Target, a bacterial DUF3565 domain-containing protein: MPEYCVNKNLDSQGKNHEVHRLDQHRRKDGTFGYCRWLPKKENQVELGWHLGCAQAVQKSKREHFANSDGCFHCSEECHEG

Starting design, an antibody Fv: VH: DVQLQESGPSLVKPSQTLSLTCSVTGDSITSNFWSWIRKFPGNRLEYMGFVSYNGKTFYNPSLKSRISITRDTSKNQYYLDLNSVTTEDTATYYCANLLFEYWGQGTLVTVSA VL: DIVLTQSPATLSVTPGNSVSLSCRASQSVFNLVHWYQQKSHESPRLLIKYASERASGIPSRFSGSGSGTDFTLSINSVETEDFGMYFCQQLFDAPYTFGGGTKLEIK

Here is the predicted structure of the unmutated complex.
Amino acid sequence: MPEYCVNKNLDSQGKNHEVHRLDQHRRKDGTFGYCRWLPKKENQVELGWHLGCAQAVQKSKREHFANSDGCFHCSEECHEG
Amino acid sequence: DVQLQESGPSLVKPSQTLSLTCSVTGDSITSNFWSWIRKFPGNRLEYMGFVSYNGKTFYNPSLKSRISITRDTSKNQYYLDLNSVTTEDTATYYCANLLFEYWGQGTLVTVSA
Amino acid sequence: DIVLTQSPATLSVTPGNSVSLSCRASQSVFNLVHWYQQKSHESPRLLIKYASERASGIPSRFSGSGSGTDFTLSINSVETEDFGMYFCQQLFDAPYTFGGGTKLEIK
């Protein structure tokens, strides 16, 4: 059950605040580690531990940013663009 | 066949620290999240917190800085410390895994002068 | 904290009749609700996982339904062994809070 955060800053398109998992995991390229697109610590808003990214995104939308979206790389199931 | 067993004192004086042990058999404490829950007189259940597989913790804000949950991986045990207790901390204390499939039998702790 | 409101507080039933117990969350918790039975001097017994999945060894007369904010535990043809306390719990966000409980008692 990973911890999650949301980026205080908008994505490169100026559209969404991205939700990331904060644990080490197997990345898409087969390497093991943290999401490579994590924001710096000062730009992370904590979302706590969740069973999946859907719960983390819902919490972020309710408590922080209505335009929250899953990171394409570490939360792809919840990435809508 | 996972089993959890609480142990510790049944009587604690006000202002002291309540300390309990949960012994886990049938699973490694490094492979799950492990919780403490308590039941007050009157059948109210309170989720107190957990220690994760990597040693990180969550504590219920209602307990503020009074709570500490730790573990000893060599003994396959995890612990509850609750500081500065009052009579309002009288409850049956349970240990459980994160998904609450396995519960200890519970131990009644009375806080009384 | 997410508040779970259980109703009724007490439910009196004649064995053989069916009942439904309500649990309402203060915000959506998806299907992340568990239901427990607790008899006097025993630990909680997991009945229903994730709103609708019966836990191992639980009789088929127990069933759960709901999602979002409104959840129901149903007991079809209540047996004398079913009397006791029933609690719901949300697993969406810590602290993983419990409802206040429903006492099921013989009428």
């Amino acid at each position: 059950m990973p911890e999650y955060c949301v980026n205080k800053n908008l994505d490169s398109q100026g559209k969404n605040h991205e939700v990331h998992r904060l644990d080490q995991h197997r990345r898409k390229d087969g390497t093991f580690g943290y999401c490579r697109w994590l924001p710096k610590k000062e730009n992370q808003v904590e979302l706590g531990w969740h069973l999946g990214c859907a719960q983390a995104v819902q919490k972020s939308k309710r408590e922080h940013f209505a335009n929250s979206d899953g990171c394409f790389h570490c939360s792809e199931e919840c990435h809508e663009g | 066949d996972v089993q959890l067993q609480e142990s510790g004192p049944s009587l604690v004086k006000p202002s002291q620290t309540l300390s309990l042990t949960c012994s886990v058999t049938g699973d490694s404490i490094t492979s799950n999240f492990w919780s403490w829950i308590r039941k007050f007189p009157g059948n109210r259940l309170e989720y107190m917190g957990f220690v994760s597989y990597n040693g990180k913790t969550f504590y219920n804000p209602s307990l503020k800085s009074r709570i500490s949950i730790t573990r000893d991986t060599s003994k396959n045990q995890y612990y509850l410390d609750l500081n500065s207790v009052t009579t309002e901390d009288t409850a049956t204390y349970y240990c459980a895994n994160l998904l609450f499939e396995y519960w200890g039998q519970g131990t009644l702790v009375t806080v009384s002068a | 904290d997410i508040v779970l409101t259980q109703s009724p507080a007490t439910l009196s039933v004649t064995p053989g009749n069916s009942v439904s117990l309500s649990c309402r969350a203060s915000q959506s918790v998806f299907n992340l609700v568990h239901w427990y039975q607790q008899k006097s001097h025993e630990s909680p017994r997991l009945l229903i996982k994730y709103a609708s999945e019966r836990a191992s060894g639980i009789p088929s007369r127990f069933s759960g339904s709901g999602s979002g904010t409104d959840f129901t535990l149903s007991i079809n043809s209540v047996e004398t062994e079913d009397f006791g306390m029933y609690f719901c719990q949300q697993l969406f966000d810590a602290p993983y809070t419990f409802g206040g409980g429903t006492k099921l008692e013989i009428k």

The site on the target takes in E3 and W49 on strands, M1, H50 and L51 in loops, and the helical residues Q55, Q58, K59, R62 and E63. Binder residues are marked HC (heavy chain) or LC (light chain), while unmarked residues belong to the target. Numbering runs sequentially along each chain. Every structure and every effect on binding described here comes from computation, not experiment. The starting design is the first running best.

## Mutant 1: HC 58, LC 91

Are HC F58→M and LC L91→D predicted to damage the interface?

Result: Yes, binding likely suffers badly. HC F58 in CDR-H2 grazes W49, and LC L91 in CDR-L3 has no steady contact. The mutant cannot be placed reliably on the target. Losing a ring or putting a charge near nonpolar L51 could be responsible.

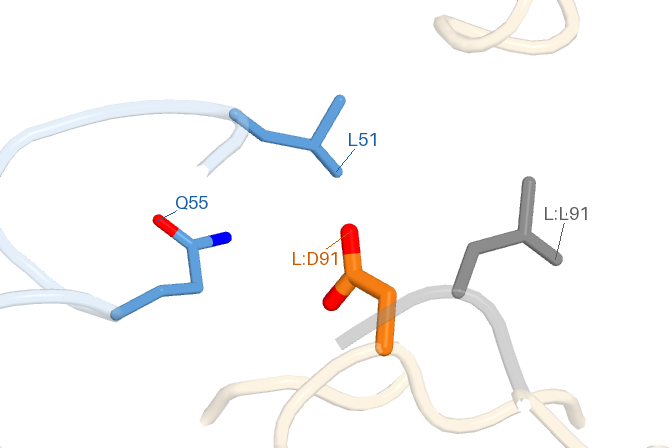
LC L91→D near L51 and Q55, with the old side chain gray, the new one orange and target residues blue. Only one of the repeated predictions is pictured each time, with dashes for its possible hydrogen bonds; the description keeps to bonds found in a majority of the models.

## Mutant 2: HC 33, LC 96

Suppose HC F33→H and LC Y96→F are introduced. What happens to predicted binding?

Result: It probably weakens greatly. HC F33 in CDR-H1 rests against M1 and W49, which LC Y96 in CDR-L3 only brushes. The new pose is uncertain. Polar histidine may suit this greasy patch poorly, though the lost tyrosine hydroxyl could also matter.

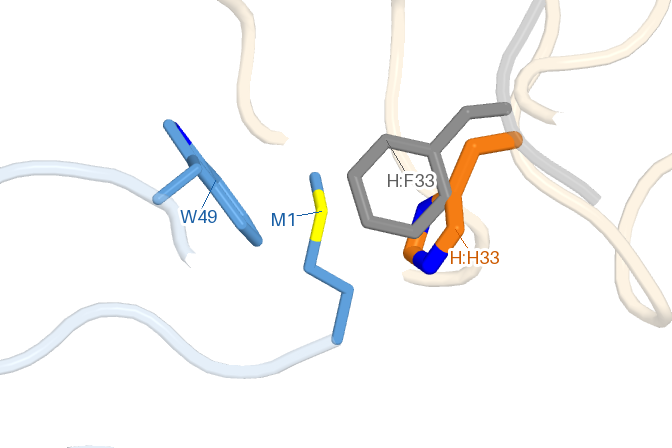
HC F33→H beside M1 and W49.

## Mutant 3: HC 56, LC 55, LC 96

Would HC K56→S, LC A55→V and LC Y96→W be a gain or a loss in modelled binding?

Result: A predicted loss, with no dependable pose. HC K56 in CDR-H2 forms a salt bridge with E3 and lies against W49, whereas LC A55 has no steady contact and LC Y96 only faint ones. Serine lacks lysine's charge and reach, making it a plausible but unproven cause.

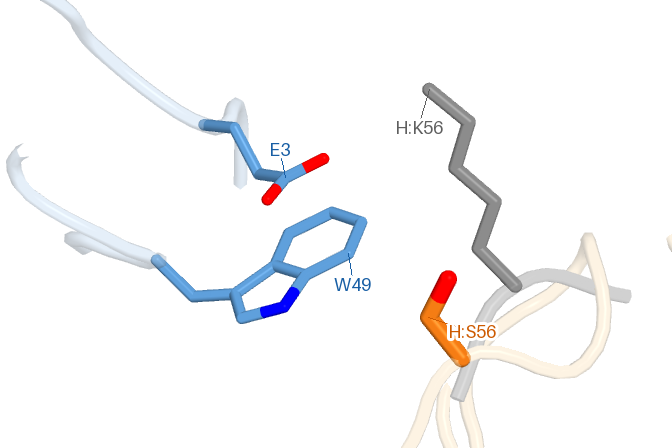
HC K56→S with E3 and W49.

## Mutant 4: HC 100

Does HC F100→G weaken or strengthen the predicted association?

Result: It likely strengthens it, and the mutant becomes the running best. This CDR-H3 position has no steady target contact before or after, although HC S52 now meets W49. The effect may be indirect, perhaps through loop shape.

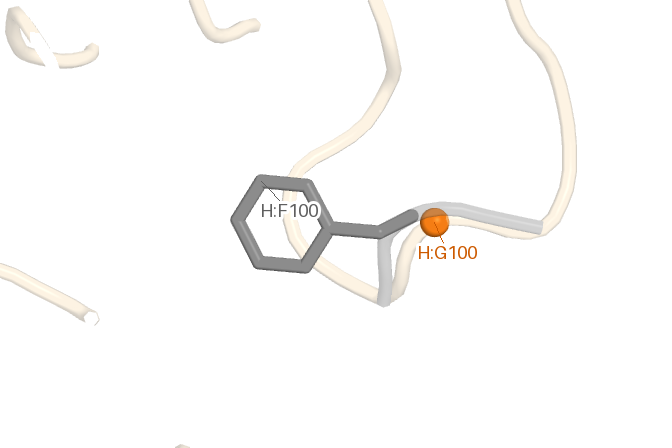
HC F100→G, with no target residue close enough to draw.

## Mutant 5: LC 30

Is LC F30→W expected to harm the interface?

Result: Yes, binding likely suffers severely. LC F30 in CDR-L1 lies along the helical residues A54, Q55 and Q58. With tryptophan there is no trustworthy pose, which suggests the larger ring fits this surface poorly.

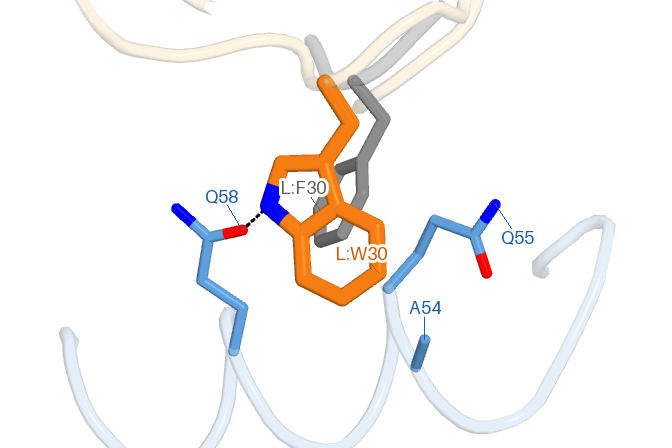
LC F30→W by A54, Q55 and Q58.

## Mutant 6: LC 28, LC 92, LC 93

Suppose the binder takes LC S28→M, LC F92→I and LC D93→N. How does modelled binding respond?

Result: It probably weakens sharply, and the pose becomes unclear. Beforehand, LC S28 makes a backbone hydrogen bond to Q58. LC F92 makes another to H50 and covers Q55 and Q58. LC D93 forms a salt bridge with K59, despite the like charge of nearby E63. A ring and a charge disappear together, so blame cannot be assigned.

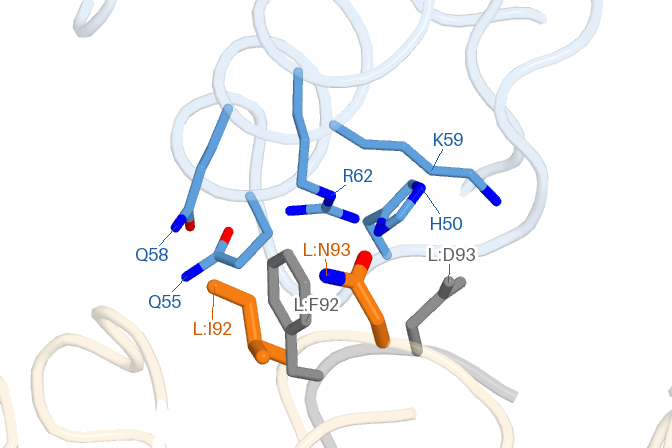
LC F92→I and LC D93→N with H50, Q55, Q58, K59 and R62.

## Mutant 7: HC 98

Would HC L98→W be a predicted gain or loss?

Result: A large loss is expected. HC L98 in CDR-H3 makes a nonpolar contact with M1, while the mutant finds no convincing placement. Tryptophan is also hydrophobic, so its bulk is the likelier problem.

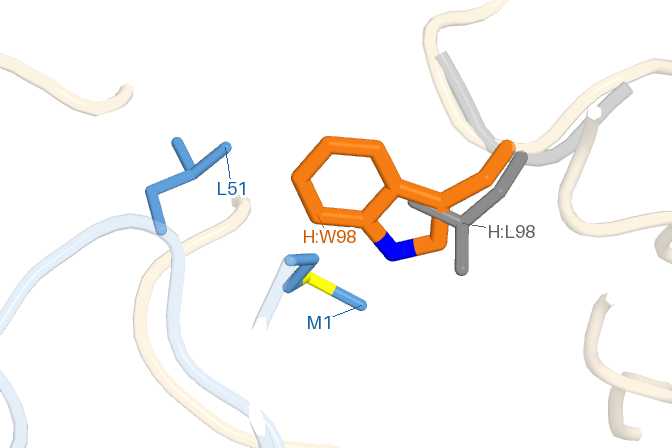
HC L98→W near M1 and L51.

## Mutant 8: LC 32

Does LC L32→S weaken or strengthen the modelled association?

Result: It likely weakens it greatly. LC L32 in CDR-L1 sits against L51 and Q55, and the mutant's pose is unresolved. Serine may be too short to fill that space.

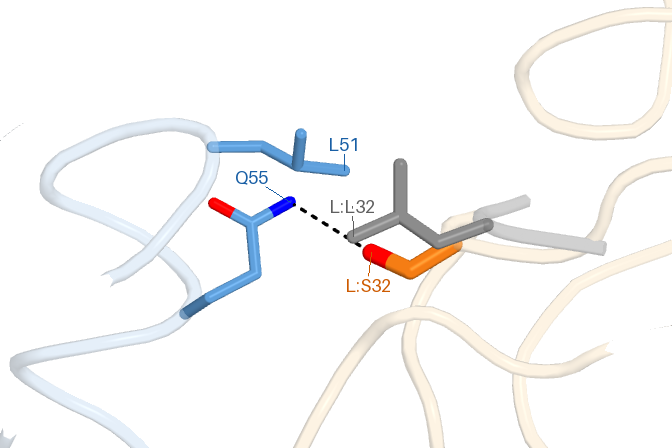
LC L32→S beside L51 and Q55.

## Mutant 9: LC 94, LC 96

Are LC A94→M and LC Y96→W predicted to damage the interface?

Result: No, they likely benefit binding, and both enter the running best. Alanine had no steady contact, but LC M94 reaches M1 and W49. Tyrosine only brushed those two, but LC W96 presses against M1 and L51.

Elsewhere, HC F50 gains M1, HC F58 gains W49 and LC L91 gains L51. LC S28 loses its bond to Q58, and LC F30 leaves A54 and Q55. Fuller coverage of the hydrophobic patch seems to outweigh these losses, though neither mutation can take sole credit. LC W96 also appeared in mutant 3, so its companions there may have caused that setback.

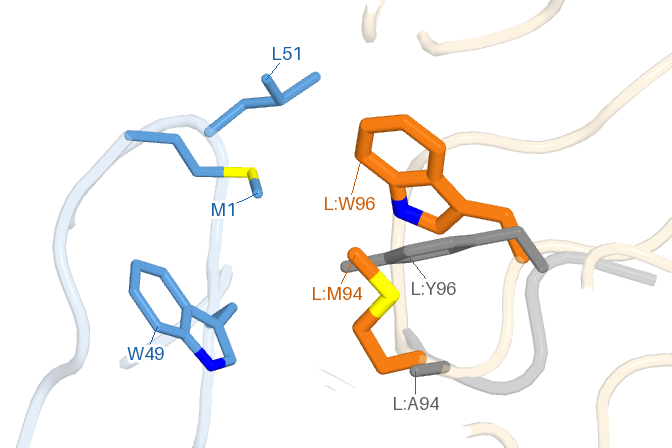
LC Y96→W and LC A94→M with M1, W49 and L51.

## Mutant 10: HC 52, LC 27

Suppose HC S52→T and LC Q27→E are introduced. What happens to predicted binding?

Result: It probably weakens. HC T52 leans on W49, which serine only skims in the running best, and LC E27 replaces a hydrogen bond to R62 with a salt bridge. Both look favorable, so the contacts do not explain the decline.

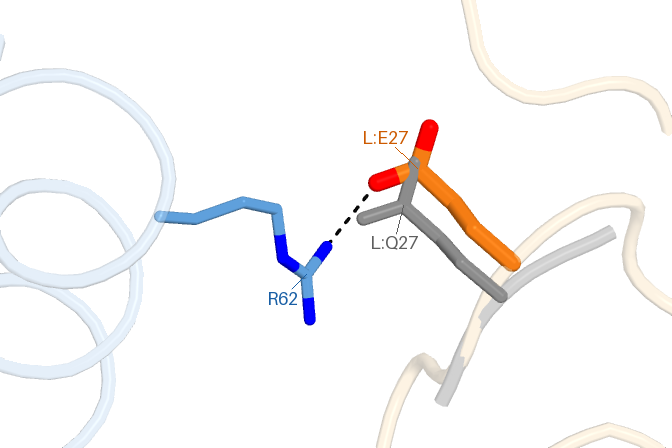
LC Q27→E next to R62.

## Mutant 11: LC 93, LC 94

Would LC D93→H and LC M94→F be a gain or a loss in modelled binding?

Result: A heavy predicted loss, with no reliable pose. In the running best, LC D93 pairs with both K59 and R62, and LC M94 touches M1 and W49. Histidine gives up the negative charge, while a rigid ring may fit worse than flexible methionine. Either could account for it.

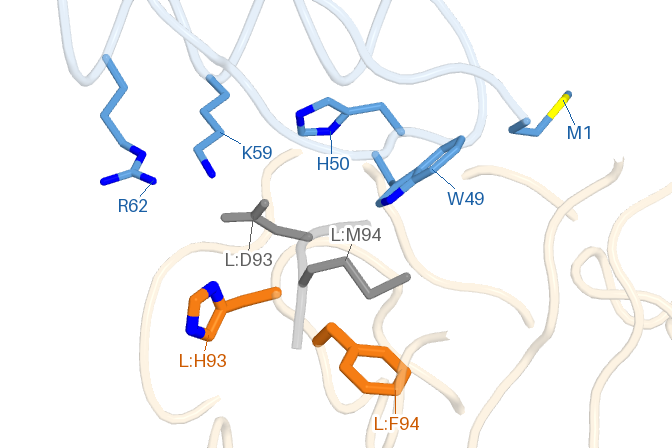
LC D93→H and LC M94→F with M1, W49, H50, K59 and R62.

## Mutant 12: LC 53

Does LC E53→T weaken or strengthen the predicted association?

Result: Probably neither, and the running best is unchanged. Neither side chain at this CDR-L2 position makes steady contact with the target, which may be why removing the charge matters little.

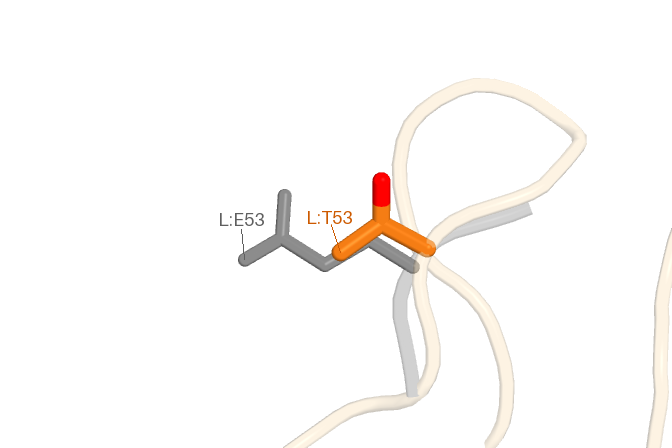
LC E53→T, with no target residue within drawing range.

## Mutant 13: HC 50, LC 32

Are HC F50→T and LC L32→I expected to harm the interface?

Result: Yes, binding likely suffers greatly. HC F50 in CDR-H2 covers M1 and W49, and LC L32 meets Q55. The mutant has no credible pose. Threonine offers far less nonpolar surface than a ring, but isoleucine's different branching may contribute too.

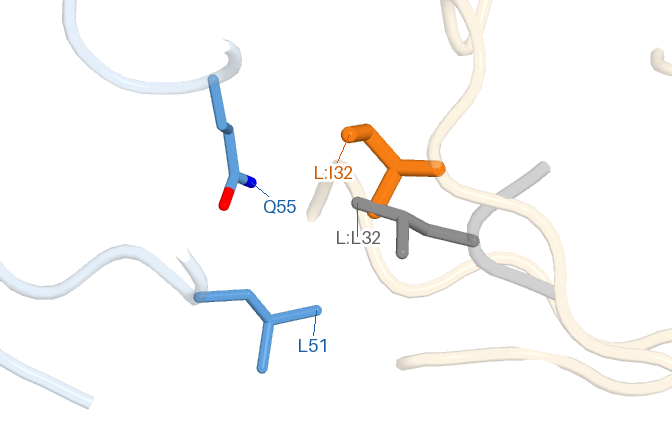
LC L32→I near L51 and Q55.

## Mutant 14: LC 91, LC 92

Suppose LC L91→G and LC F92→M are made together. What becomes of modelled binding?

Result: It probably falls steeply, leaving the pose in doubt. LC L91 contacts L51, while LC F92 lies over Q55 and Q58 and bonds to H50 through the backbone. The pair removes one side chain and a ring from CDR-L3, and either might be costly.

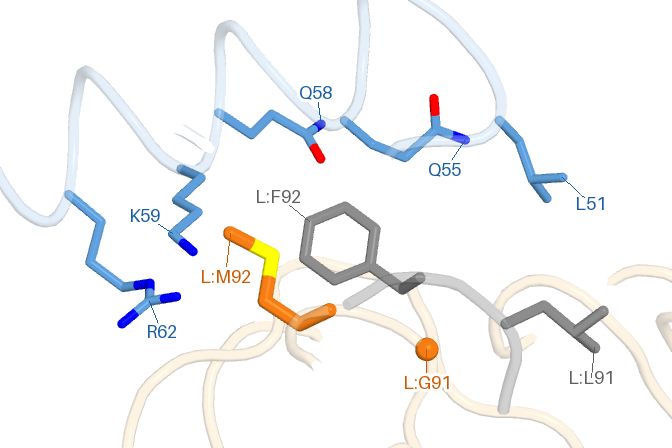
LC F92→M and LC L91→G with L51, Q55, Q58, K59 and R62.

## Mutant 15: LC 91

Would LC L91→G alone be a predicted gain or loss?

Result: A large loss is expected, again without a settled pose. Glycine has no side chain to offer L51 and may loosen the loop. This mutation could explain mutant 14 by itself, so the effect of LC F92→M remains unknown.

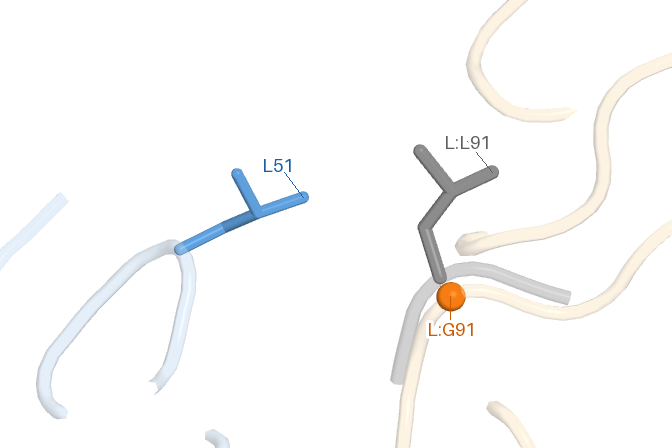
LC L91→G near L51, with the mutant laid onto the earlier design's pose.

## Mutant 16: HC 53, HC 58, LC 31

Do HC Y53→S, HC F58→Y and LC N31→S weaken or strengthen the modelled association?

Result: They likely strengthen it, and all three join the running best. HC Y58 keeps a ring against W49. HC S53 gives up tyrosine's faint touch on D23, LC 31 has no steady contact either way, and LC M94 loses M1. These contacts do not reveal the source of the gain.

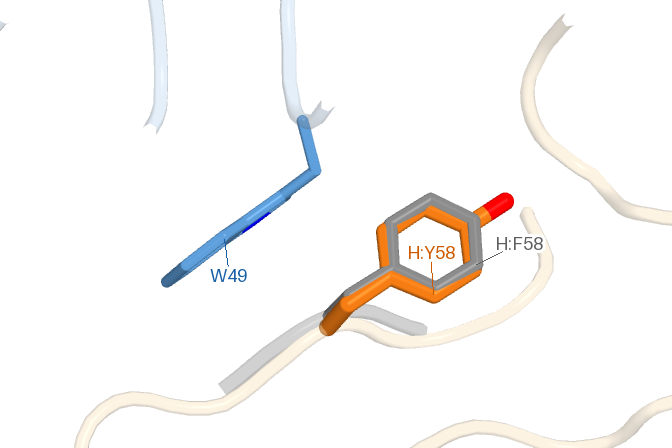
HC F58→Y beside W49.

## Mutant 17: HC 33, LC 30

Are HC F33→Q and LC F30→S predicted to damage the interface?

Result: Yes, binding likely suffers. HC Q33 only grazes M1, where phenylalanine covered M1 and W49, and LC S30 loses the contact with Q58. LC Q27 also drops its hydrogen bond to R62, and LC D93 sits less snugly against K59, though clear of E63. LC L32 regains L51 and LC M94 regains M1, apparently too little to offset two missing rings.

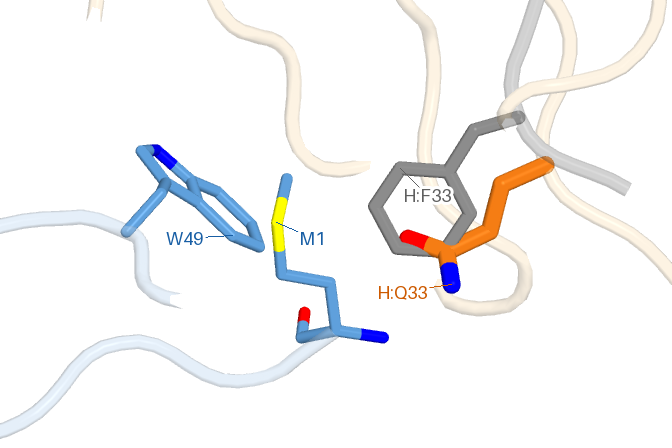
HC F33→Q with M1 and W49.

## Mutant 18: LC 32

Suppose LC L32→D is introduced. What happens to predicted binding?

Result: Probably little change, so the mutation is not kept. LC D32 still lies against Q55 and adds a hydrogen bond to it, while LC L91 loses L51. Aspartate resembles leucine in shape, which may explain why it is tolerated where serine, in an earlier design, was not.

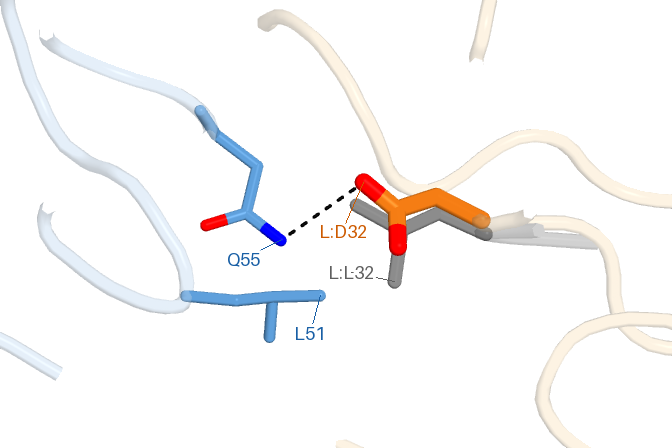
LC L32→D near L51 and Q55.

## What the target wants

The overall best design is mutant 16, carrying HC Y53→S, HC F58→Y, HC F100→G, LC N31→S, LC A94→M and LC Y96→W. It is predicted to bind far better than the start, with moderate confidence in the modelled interface.

Final design: VH: DVQLQESGPSLVKPSQTLSLTCSVTGDSITSNFWSWIRKFPGNRLEYMGFVSSNGKTYYNPSLKSRISITRDTSKNQYYLDLNSVTTEDTATYYCANLLGEYWGQGTLVTVSA VL: DIVLTQSPATLSVTPGNSVSLSCRASQSVFSLVHWYQQKSHESPRLLIKYASERASGIPSRFSGSGSGTDFTLSINSVETEDFGMYFCQQLFDMPWTFGGGTKLEIK

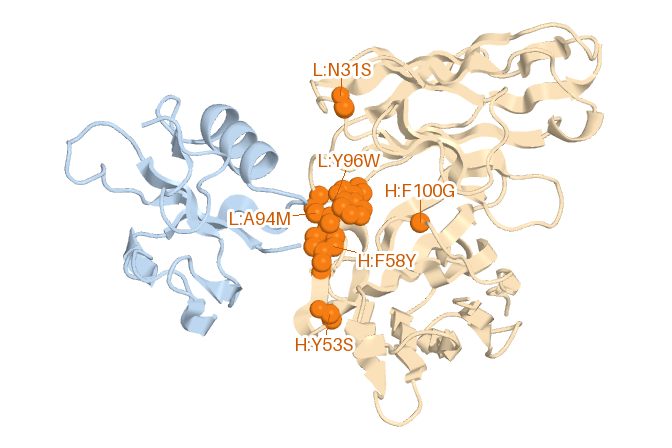
The final complex, with the target pale blue, the binder pale orange and side chains that differ from the start as orange spheres.

The predictions favor broad nonpolar coverage of M1, W49 and L51. Rings at HC F33, HC F50, HC Y58 and LC W96 supply it, together with HC L98, LC L91 and LC M94. On the helical surface, they favor phenylalanine at LC 30 and LC 92 against Q58, and a side chain at LC 32 that reaches Q55, whether leucine or aspartate.

Around the edges, the favored design pairs HC K56 with E3, LC D93 with K59, and neutral LC Q27 with R62. These positions were only changed alongside others, so their individual worth is less certain.

The predictions argue most clearly against tryptophan at LC 30 or HC 98, glycine at LC 91 and serine at LC 32. Mutants that strip rings or salt bridges from the interface also fare poorly in the models, and an added salt bridge is no guarantee of a predicted gain.